Mutating a nanobody against a phage tail protein

The target is a phage tail protein from the Terrabacteria group, possibly a single domain of it: MQHAVITELETSLAFDAEIDNPPSVKENFTTVFIDGNEVKRPDAVQHNGLINIVPQNPSSKIKSFIQNWASSRKKIRIMLDNGSTMYLLEGCYIRKMATENFSITIYYNSFKEA

The binder starts as this nanobody: QVQLVESGGGLVQAGGSLRLSCAASGSTSSIIQNGWYRQAPGKERELVAAIYIKFNYPYYADSVKGRFTISRDNAKNTVYLQMNSLKPEDTAVYYCAAMLRIDFENYWGQGTQVTVSS

Co-folded model of the target and the binder:
């Protein structure tokens, strides 16, 4: 887990969190055989993914934000800053929420980095 | 401490343009985001536009996309809101905000009135 600051862009709400992995591009390959030799060809590049987020000492306002987001299943935009890189995540929604500590698994449809 | 001073508000006819400015002074190196918010009478303050300084990415509320542009002059610690194609529903007090990395709290200017007549 690494530290990050999460900012919801529509409201500018921000909080500290621990995350498992920052967003990353995943390259997919298809294996084909040419003259009996294995050759890997690039397939579609994957920009979407999942992130596990553990809020650190969330305020009641942040708890309410997470609960409302989870119940609405609204797609939002998030800024994620891990101290070295900032990411803009698009099309984010909650896949799972733990009610006791407000830990969430979010899906993001795409991202950009600075 | 950060102090913010807005300017550029006023009265303009529908279809007109205004440019708001917000000069920041004090501990400006900890600012991570600038925003413009507005509040019309009887309504809650709403985010209109924001710019995240580290990678210069602007955000716009849907109601102003294509008409408003946020920008920043880093040397002057000044953020701008260019408002084009103004509509009467844009009438509000506009507030500049700076979010500091220290506490992720917004610090506010005094507000500047924008009035768009039909």

The site lies mostly on target strands, with hydrophobic side chains (V5, A14, M79, M86, L88) among polar and charged ones (T7, S12, D16, R77, D81). Nearby loops and a helix complete it. Numbering runs sequentially along each chain, without an antibody scheme, and every mutation is in the binder. All structures and changes in binding here are computed, not measured. Each mutant is made from and compared with the working design, the best so far.

Problem 1. Binder K54 touches target M86, Y57 touches target L88, Y59 touches target E10, and N106 has no steady partner. What do K54E, Y57A, Y59K and N106D do together?

Solution. They give a predicted loss, and the starting nanobody stays. The mutant cannot be placed reliably on the target. Losing two rings or adding acidic groups could be responsible, but the effects cannot be separated.

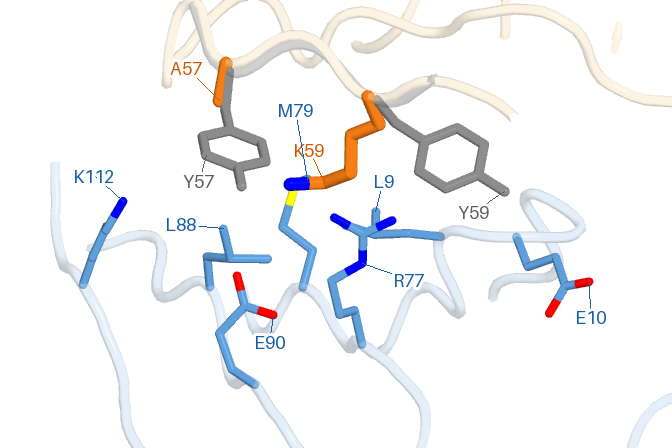
Y59K and Y57A, overlaid on the earlier pose near target E10 and L88, with old side chains gray, new ones orange and target residues blue. Each close-up shows one of several predicted models, with close polar atoms joined by dashes; only those that persist from model to model count as bonds in the text.

Problem 2. In the binder's CDR3, M99 rests against target S12. How does M99Y fare?

Solution. Predicted affinity falls, and no dependable model of the complex emerges. A broad, rigid ring may fit poorly where an aliphatic chain lies.

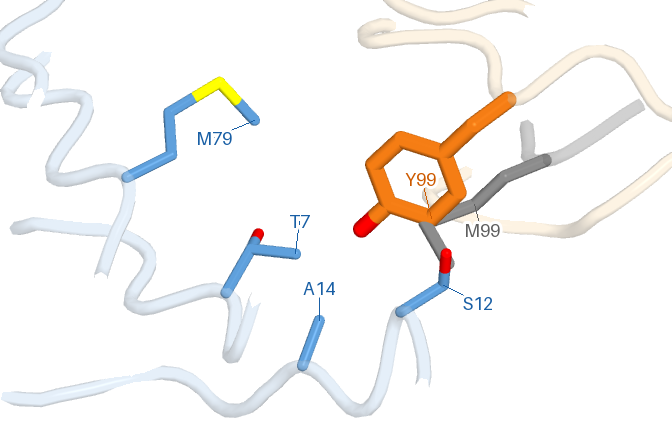
M99Y beside target T7, S12, A14 and M79.

Problem 3. F104, also in CDR3, covers target V5 and A14. What follows from F104G?

Solution. The mutant is predicted to bind more weakly, and its position is uncertain. Glycine has no side chain, so it probably leaves this hydrophobic patch uncovered.

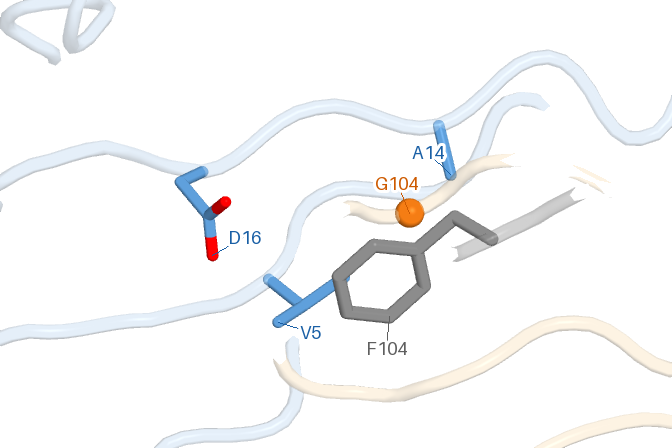
F104G with target V5, A14 and D16.

Problem 4. In the binder's CDR2, Y52 leans on target M86. What is the effect of Y52E?

Solution. It is computed to be unfavorable, with no clear binding geometry. A carboxylate may be ill suited to a spot near the target's methionines and acidic D81.

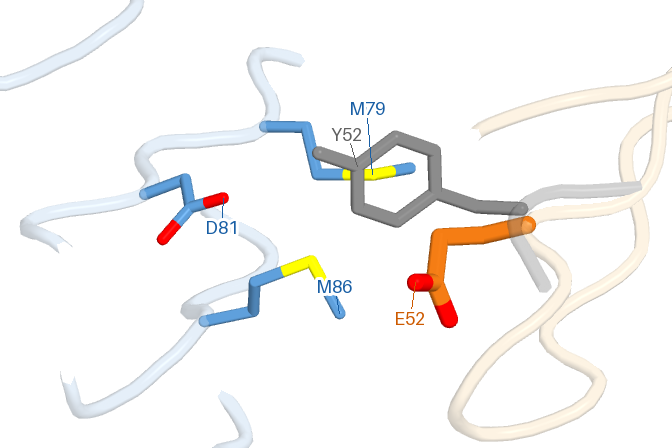
Y52E, overlaid on the earlier pose, with target M79, D81 and M86.

Problem 5. What happens when the same tyrosine, still against target M86, undergoes Y52G?

Solution. This mutant is a poorer predicted binder, and its contacts are unresolved. Glycine may loosen the loop while offering the target nothing in return.

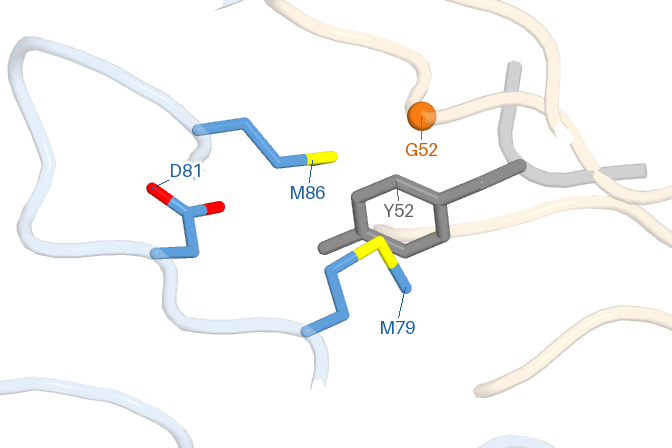
Y52G near target M79, D81 and M86.

Problem 6. Y52S replaces the ring that touches target M86 with a short polar side chain. How does it compare?

Solution. The predicted gain is large, and this becomes the working design. S52 contacts target M79. Elsewhere, binder F55 reaches target D81, R101 forms a salt bridge with target D16, and F104 adds target F15. Binder Q33 loses its hydrogen bond to target S12, while F55 and Y57 leave target A114 and L88, respectively. Removing the ring may let the loops settle differently, and serine perhaps allows this without glycine's flexibility or glutamate's negative charge.

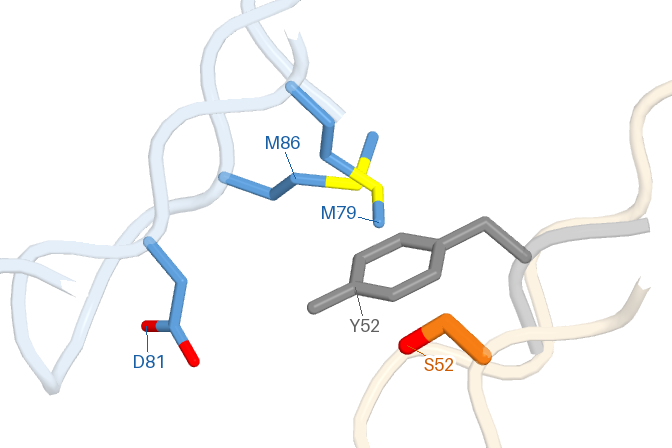
Y52S among target M79, D81 and M86.

Problem 7. Y59 in CDR2 now lies against target L9. What does Y59V do?

Solution. Predicted affinity falls sharply. V59 touches target L9 and L88, and binder F55 and Y57 regain target A114 and L88, but binder K54 loses a salt bridge to target D81. That loss may outweigh the added hydrophobic contact in this setting.

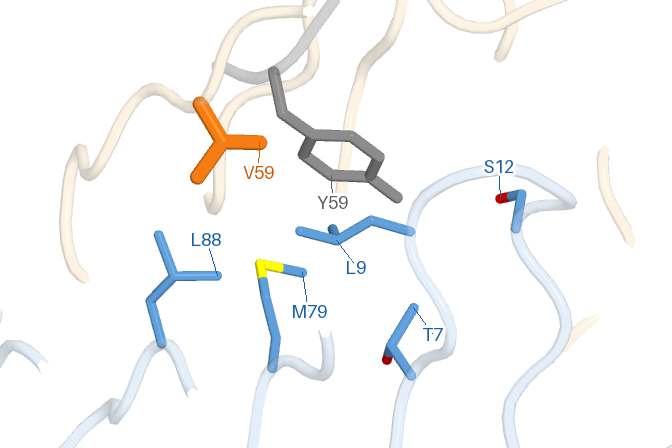
Y59V with target L9, M79 and L88.

Problem 8. Binder S52 meets target M79, M99 meets target A14, I102 has no steady contact, and F104 spans target V5, A14, F15 and D16. What comes of S52N, M99K, I102V and F104Y?

Solution. The result is a large predicted loss. The binder shifts: N52 only grazes target M79, K99 hydrogen-bonds to the backbone of target S12, and Y104 keeps target V5 but moves to M79 and D81, hydrogen-bonding to the latter. Binder K54 loses its links to target D81 and G83. The new bonds apparently fail to repay the rearrangement, though no single mutation can be blamed.

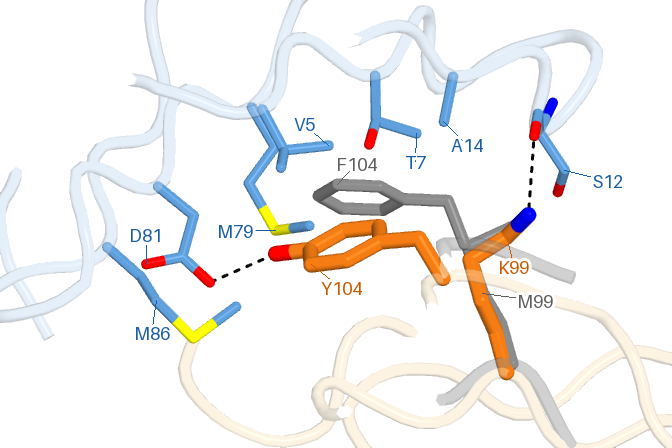
F104Y and M99K near target V5, S12 and D81, with the old binder overlaid on the new pose.

Problem 9. Binder K54 pairs with target D81 and hydrogen-bonds to the backbone of target G83. F104 occupies its patch around target V5, while binder S30 and L100 lack steady contacts. How do S30G, K54S, L100I and F104Y fare?

Solution. The set is computed to be strongly unfavorable. The binder shifts, S54 merely brushes target M86 and A114, and G30 and I100 find no steady partner. Y104 again leaves target F15 and D16 and bonds to D81. Its hydroxyl may draw CDR3 out of place, although F104Y is never tested alone.

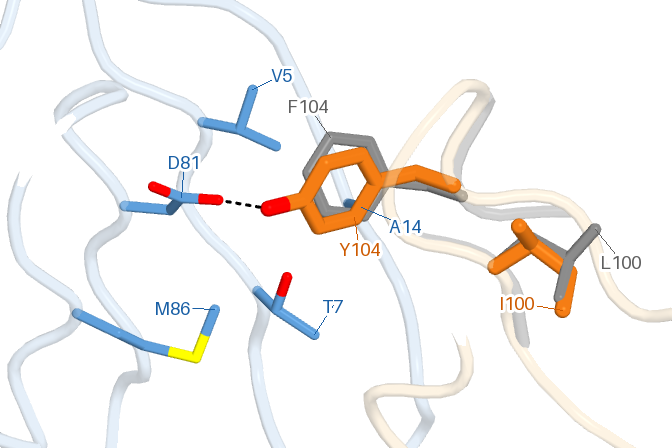
F104Y and L100I near target V5, A14 and D81, with the old binder overlaid on the new pose.

Problem 10. E105 in CDR3 forms a salt bridge with target K61. What is the effect of E105Y?

Solution. The mutant is predicted to bind far more weakly and has no trustworthy placement. Neutral tyrosine cannot preserve the charge pair, which may help anchor CDR3.

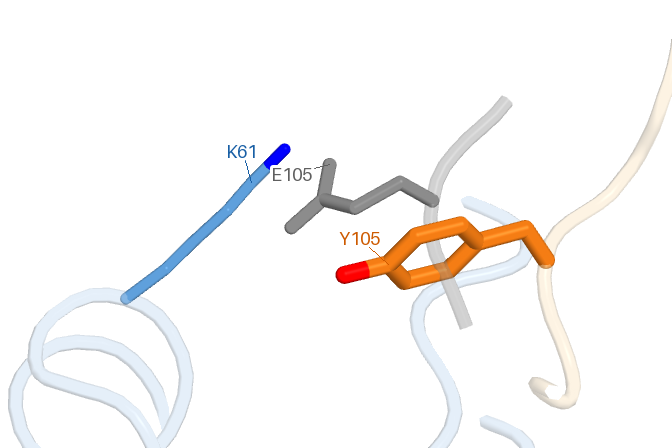
E105Y beside target K61.

Problem 11. Binder N34, in CDR1, has no steady contact. S52 touches target M79, F55 lies along target D81, S84, T85 and M86, and M99 touches target A14. What do N34M, S52R, F55Y and M99L produce?

Solution. Predicted affinity rises, and all four enter the working design. R52 hydrogen-bonds to target T7 and lies against M79 and M86, while Y55 hydrogen-bonds to target D81. L99 lightly touches target S12 and A14, and M34 has no steady partner. Binder Q33 and the Y60 backbone gain hydrogen bonds to target S12 and R77, respectively, though K54 loses its salt bridge. Arginine and tyrosine both combine nonpolar surface with a polar tip, which plausibly suits this mixed patch, but neither is isolated here.

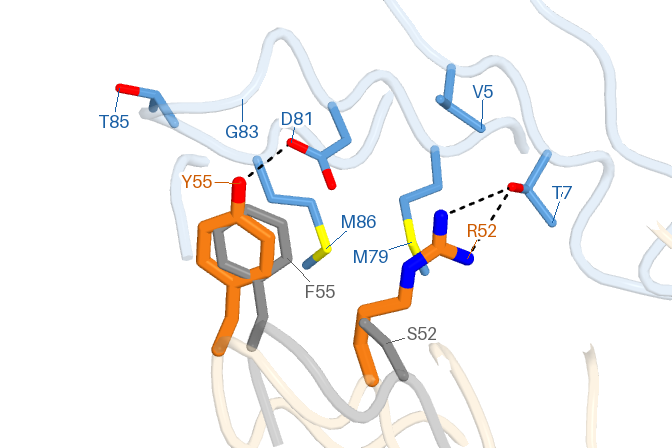
F55Y and S52R with target T7, M79, D81 and M86.

Problem 12. Binder R52 engages target T7, M79 and M86; Y57 covers target M86, L88 and A114; Y59 touches target L9 and M79; and F104 holds the patch around target V5. What about R52T, Y57N, Y59F and F104W?

Solution. This is a much poorer predicted binder, with no credible docked arrangement. Shorter side chains at 52 and 57 may give up contact, and tryptophan may crowd position 104.

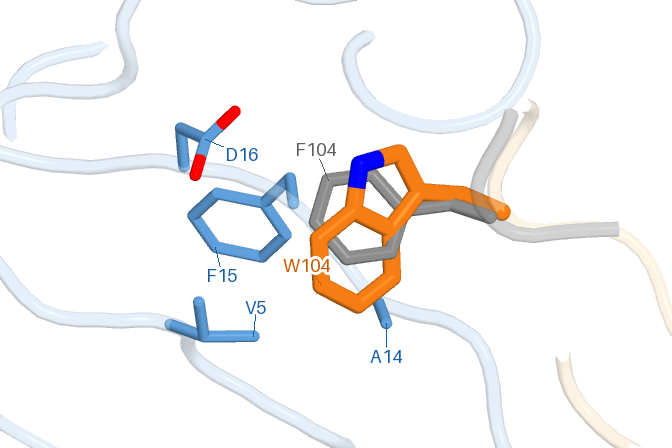
F104W, overlaid on the earlier pose, with target V5, A14, F15 and D16.

Problem 13. R101 in CDR3 makes a salt bridge with target D16. How does R101F compare?

Solution. It brings a large predicted loss, and the binder's orientation becomes uncertain. Phenylalanine cannot pair with aspartate, so this single mutation suggests that the positive charge matters.

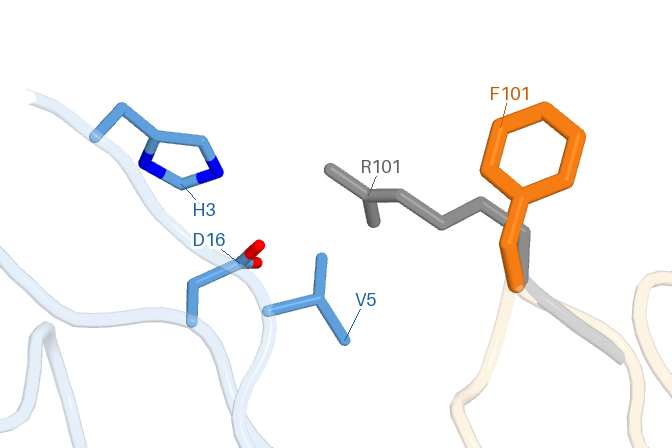
R101F, overlaid on the earlier pose, near target H3, V5 and D16.

Problem 14. Binder Y55 bonds to target D81, Y59 touches target L9 and M79, and R101 and E105 pair with target D16 and K61. What follows from Y55W, Y59G, R101L and E105L?

Solution. Predicted affinity falls steeply, leaving no reliable contacts to inspect. Removing both CDR3 salt bridges is a likely contributor, given the single mutants at those positions.

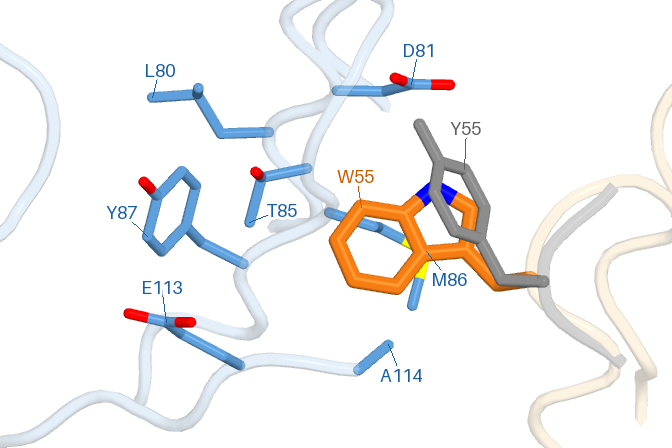
Y55W, overlaid on the earlier pose, near target D81, T85 and M86.

Problem 15. In CDR2, R52 and Y55 bond to target T7 and D81, while Y57 and Y59 cover hydrophobic target residues including M86 and L9. What do R52P, Y55L, Y57K and Y59D do?

Solution. They are computed to be highly unfavorable, and the complex is poorly defined. The set removes hydrogen-bonding groups, puts charges by hydrophobic surface and constrains the backbone with proline. Any of these might hurt.

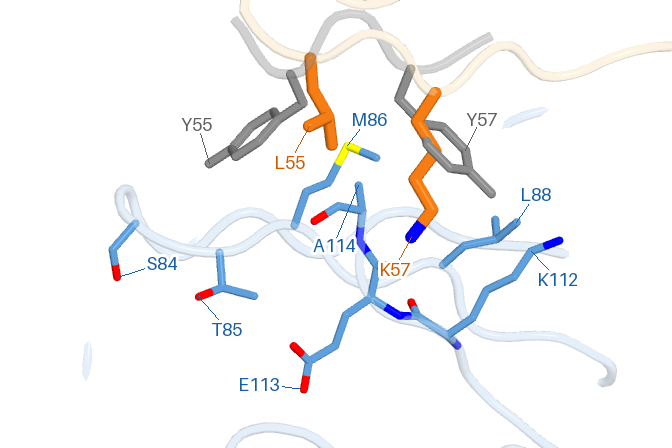
Y55L and Y57K, overlaid on the earlier pose, near target M86, L88 and A114.

Problem 16. Binder R52, Y55, Y59 and F104 have partners including target T7, D81, L9 and V5, respectively. How do R52F, Y55F, Y59L and F104H fare?

Solution. The mutant is predicted to bind much more weakly, without a convincing placement. The phenylalanines cannot make the hydrogen bonds to target T7 and D81, and histidine may be too polar at 104. Their separate costs are unknown.

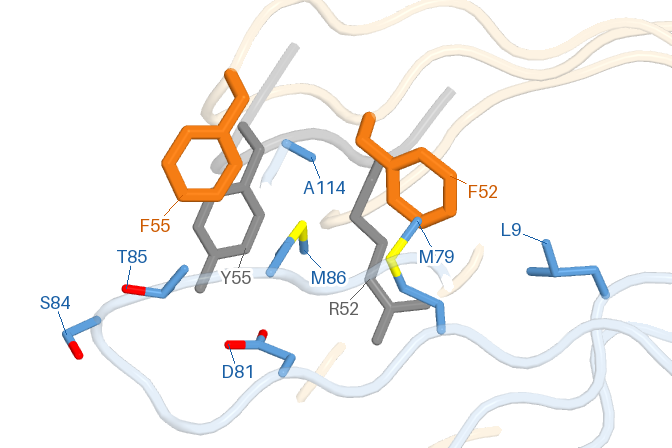
Y55F and R52F with target M79, D81 and M86.

Problem 17. Binder Y59 rests on target L9 and M79. What does Y59V do in the present working design?

Solution. It gives a predicted gain and is carried forward. V59 keeps both partners. Binder R52 gains a salt bridge with target D81, Q33 reaches target M79 and framework L47 reaches target L9, while binder Q33 and Y37 lose hydrogen bonds to target S12. The same mutation gives a large predicted loss in Problem 7, with serine at 52. Perhaps valine permits an adjustment that pays only when arginine is there to reach target D81, although the two backgrounds also differ elsewhere.

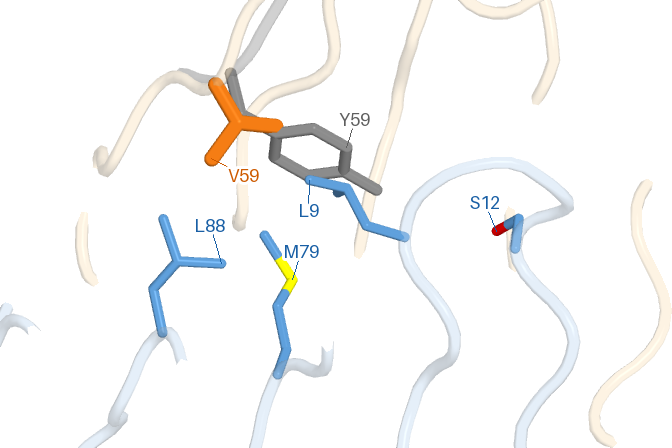
Y59V beside target L9, S12, M79 and L88.

Problem 18. Binder F104 contacts target V5, A14, F15 and D16. What is the effect of F104M?

Solution. Predicted affinity is about unchanged, and the working design keeps phenylalanine. M104 retains target V5, A14 and F15, while binder Y37 and N106 gain packing against target T11 and S12. A sizeable hydrophobic side chain appears sufficient here, even without a ring.

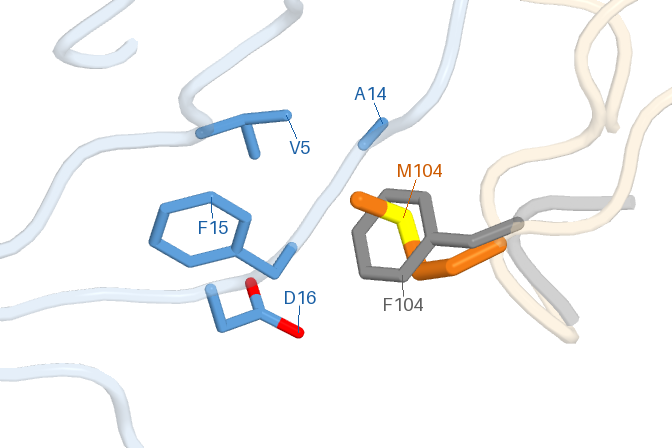
F104M with target V5, A14, F15 and D16.

The best design overall carries N34M, S52R (following Y52S), F55Y, Y59V and M99L. It is predicted to bind far more tightly than the start, through a confidently modelled interface. Its sequence is: QVQLVESGGGLVQAGGSLRLSCAASGSTSSIIQMGWYRQAPGKERELVAAIRIKYNYPVYADSVKGRFTISRDNAKNTVYLQMNSLKPEDTAVYYCAALLRIDFENYWGQGTQVTVSS

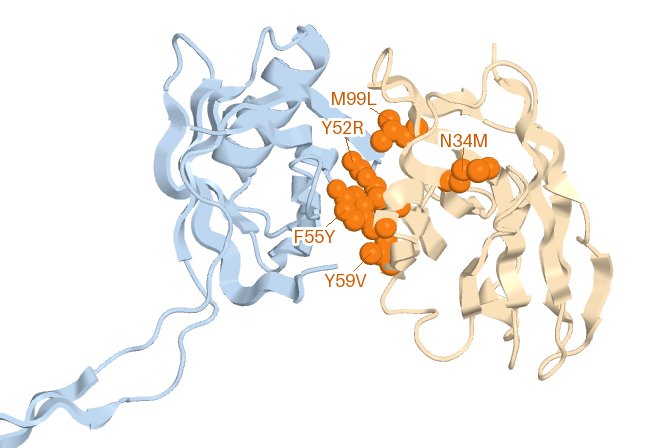
The final complex, with the target pale blue, the binder pale orange and side chains that differ from the start as orange spheres.

The predictions favor an interface carried by CDR2 and CDR3. In CDR2, they favor arginine at 52 and tyrosine at 55, which together cover target M79 and M86 and offer polar groups to target T7 and D81, although the two arrive within a larger set. Binder Y57 adds a ring over target M86 and A114. Position 59 suits hydrophobic contact with target L9, with valine preferred to tyrosine only in the background containing R52.

In CDR3, the predictions favor a positive charge at 101 facing target D16, a negative charge at 105 facing target K61, an aliphatic side chain at 99, and phenylalanine or methionine at 104. They argue against trading either charge for a ring, and against tyrosine at 99, glycine at 104, and glycine or glutamate at 52. Tyrosine, tryptophan and histidine at 104 also look risky, though they appear only alongside other mutations.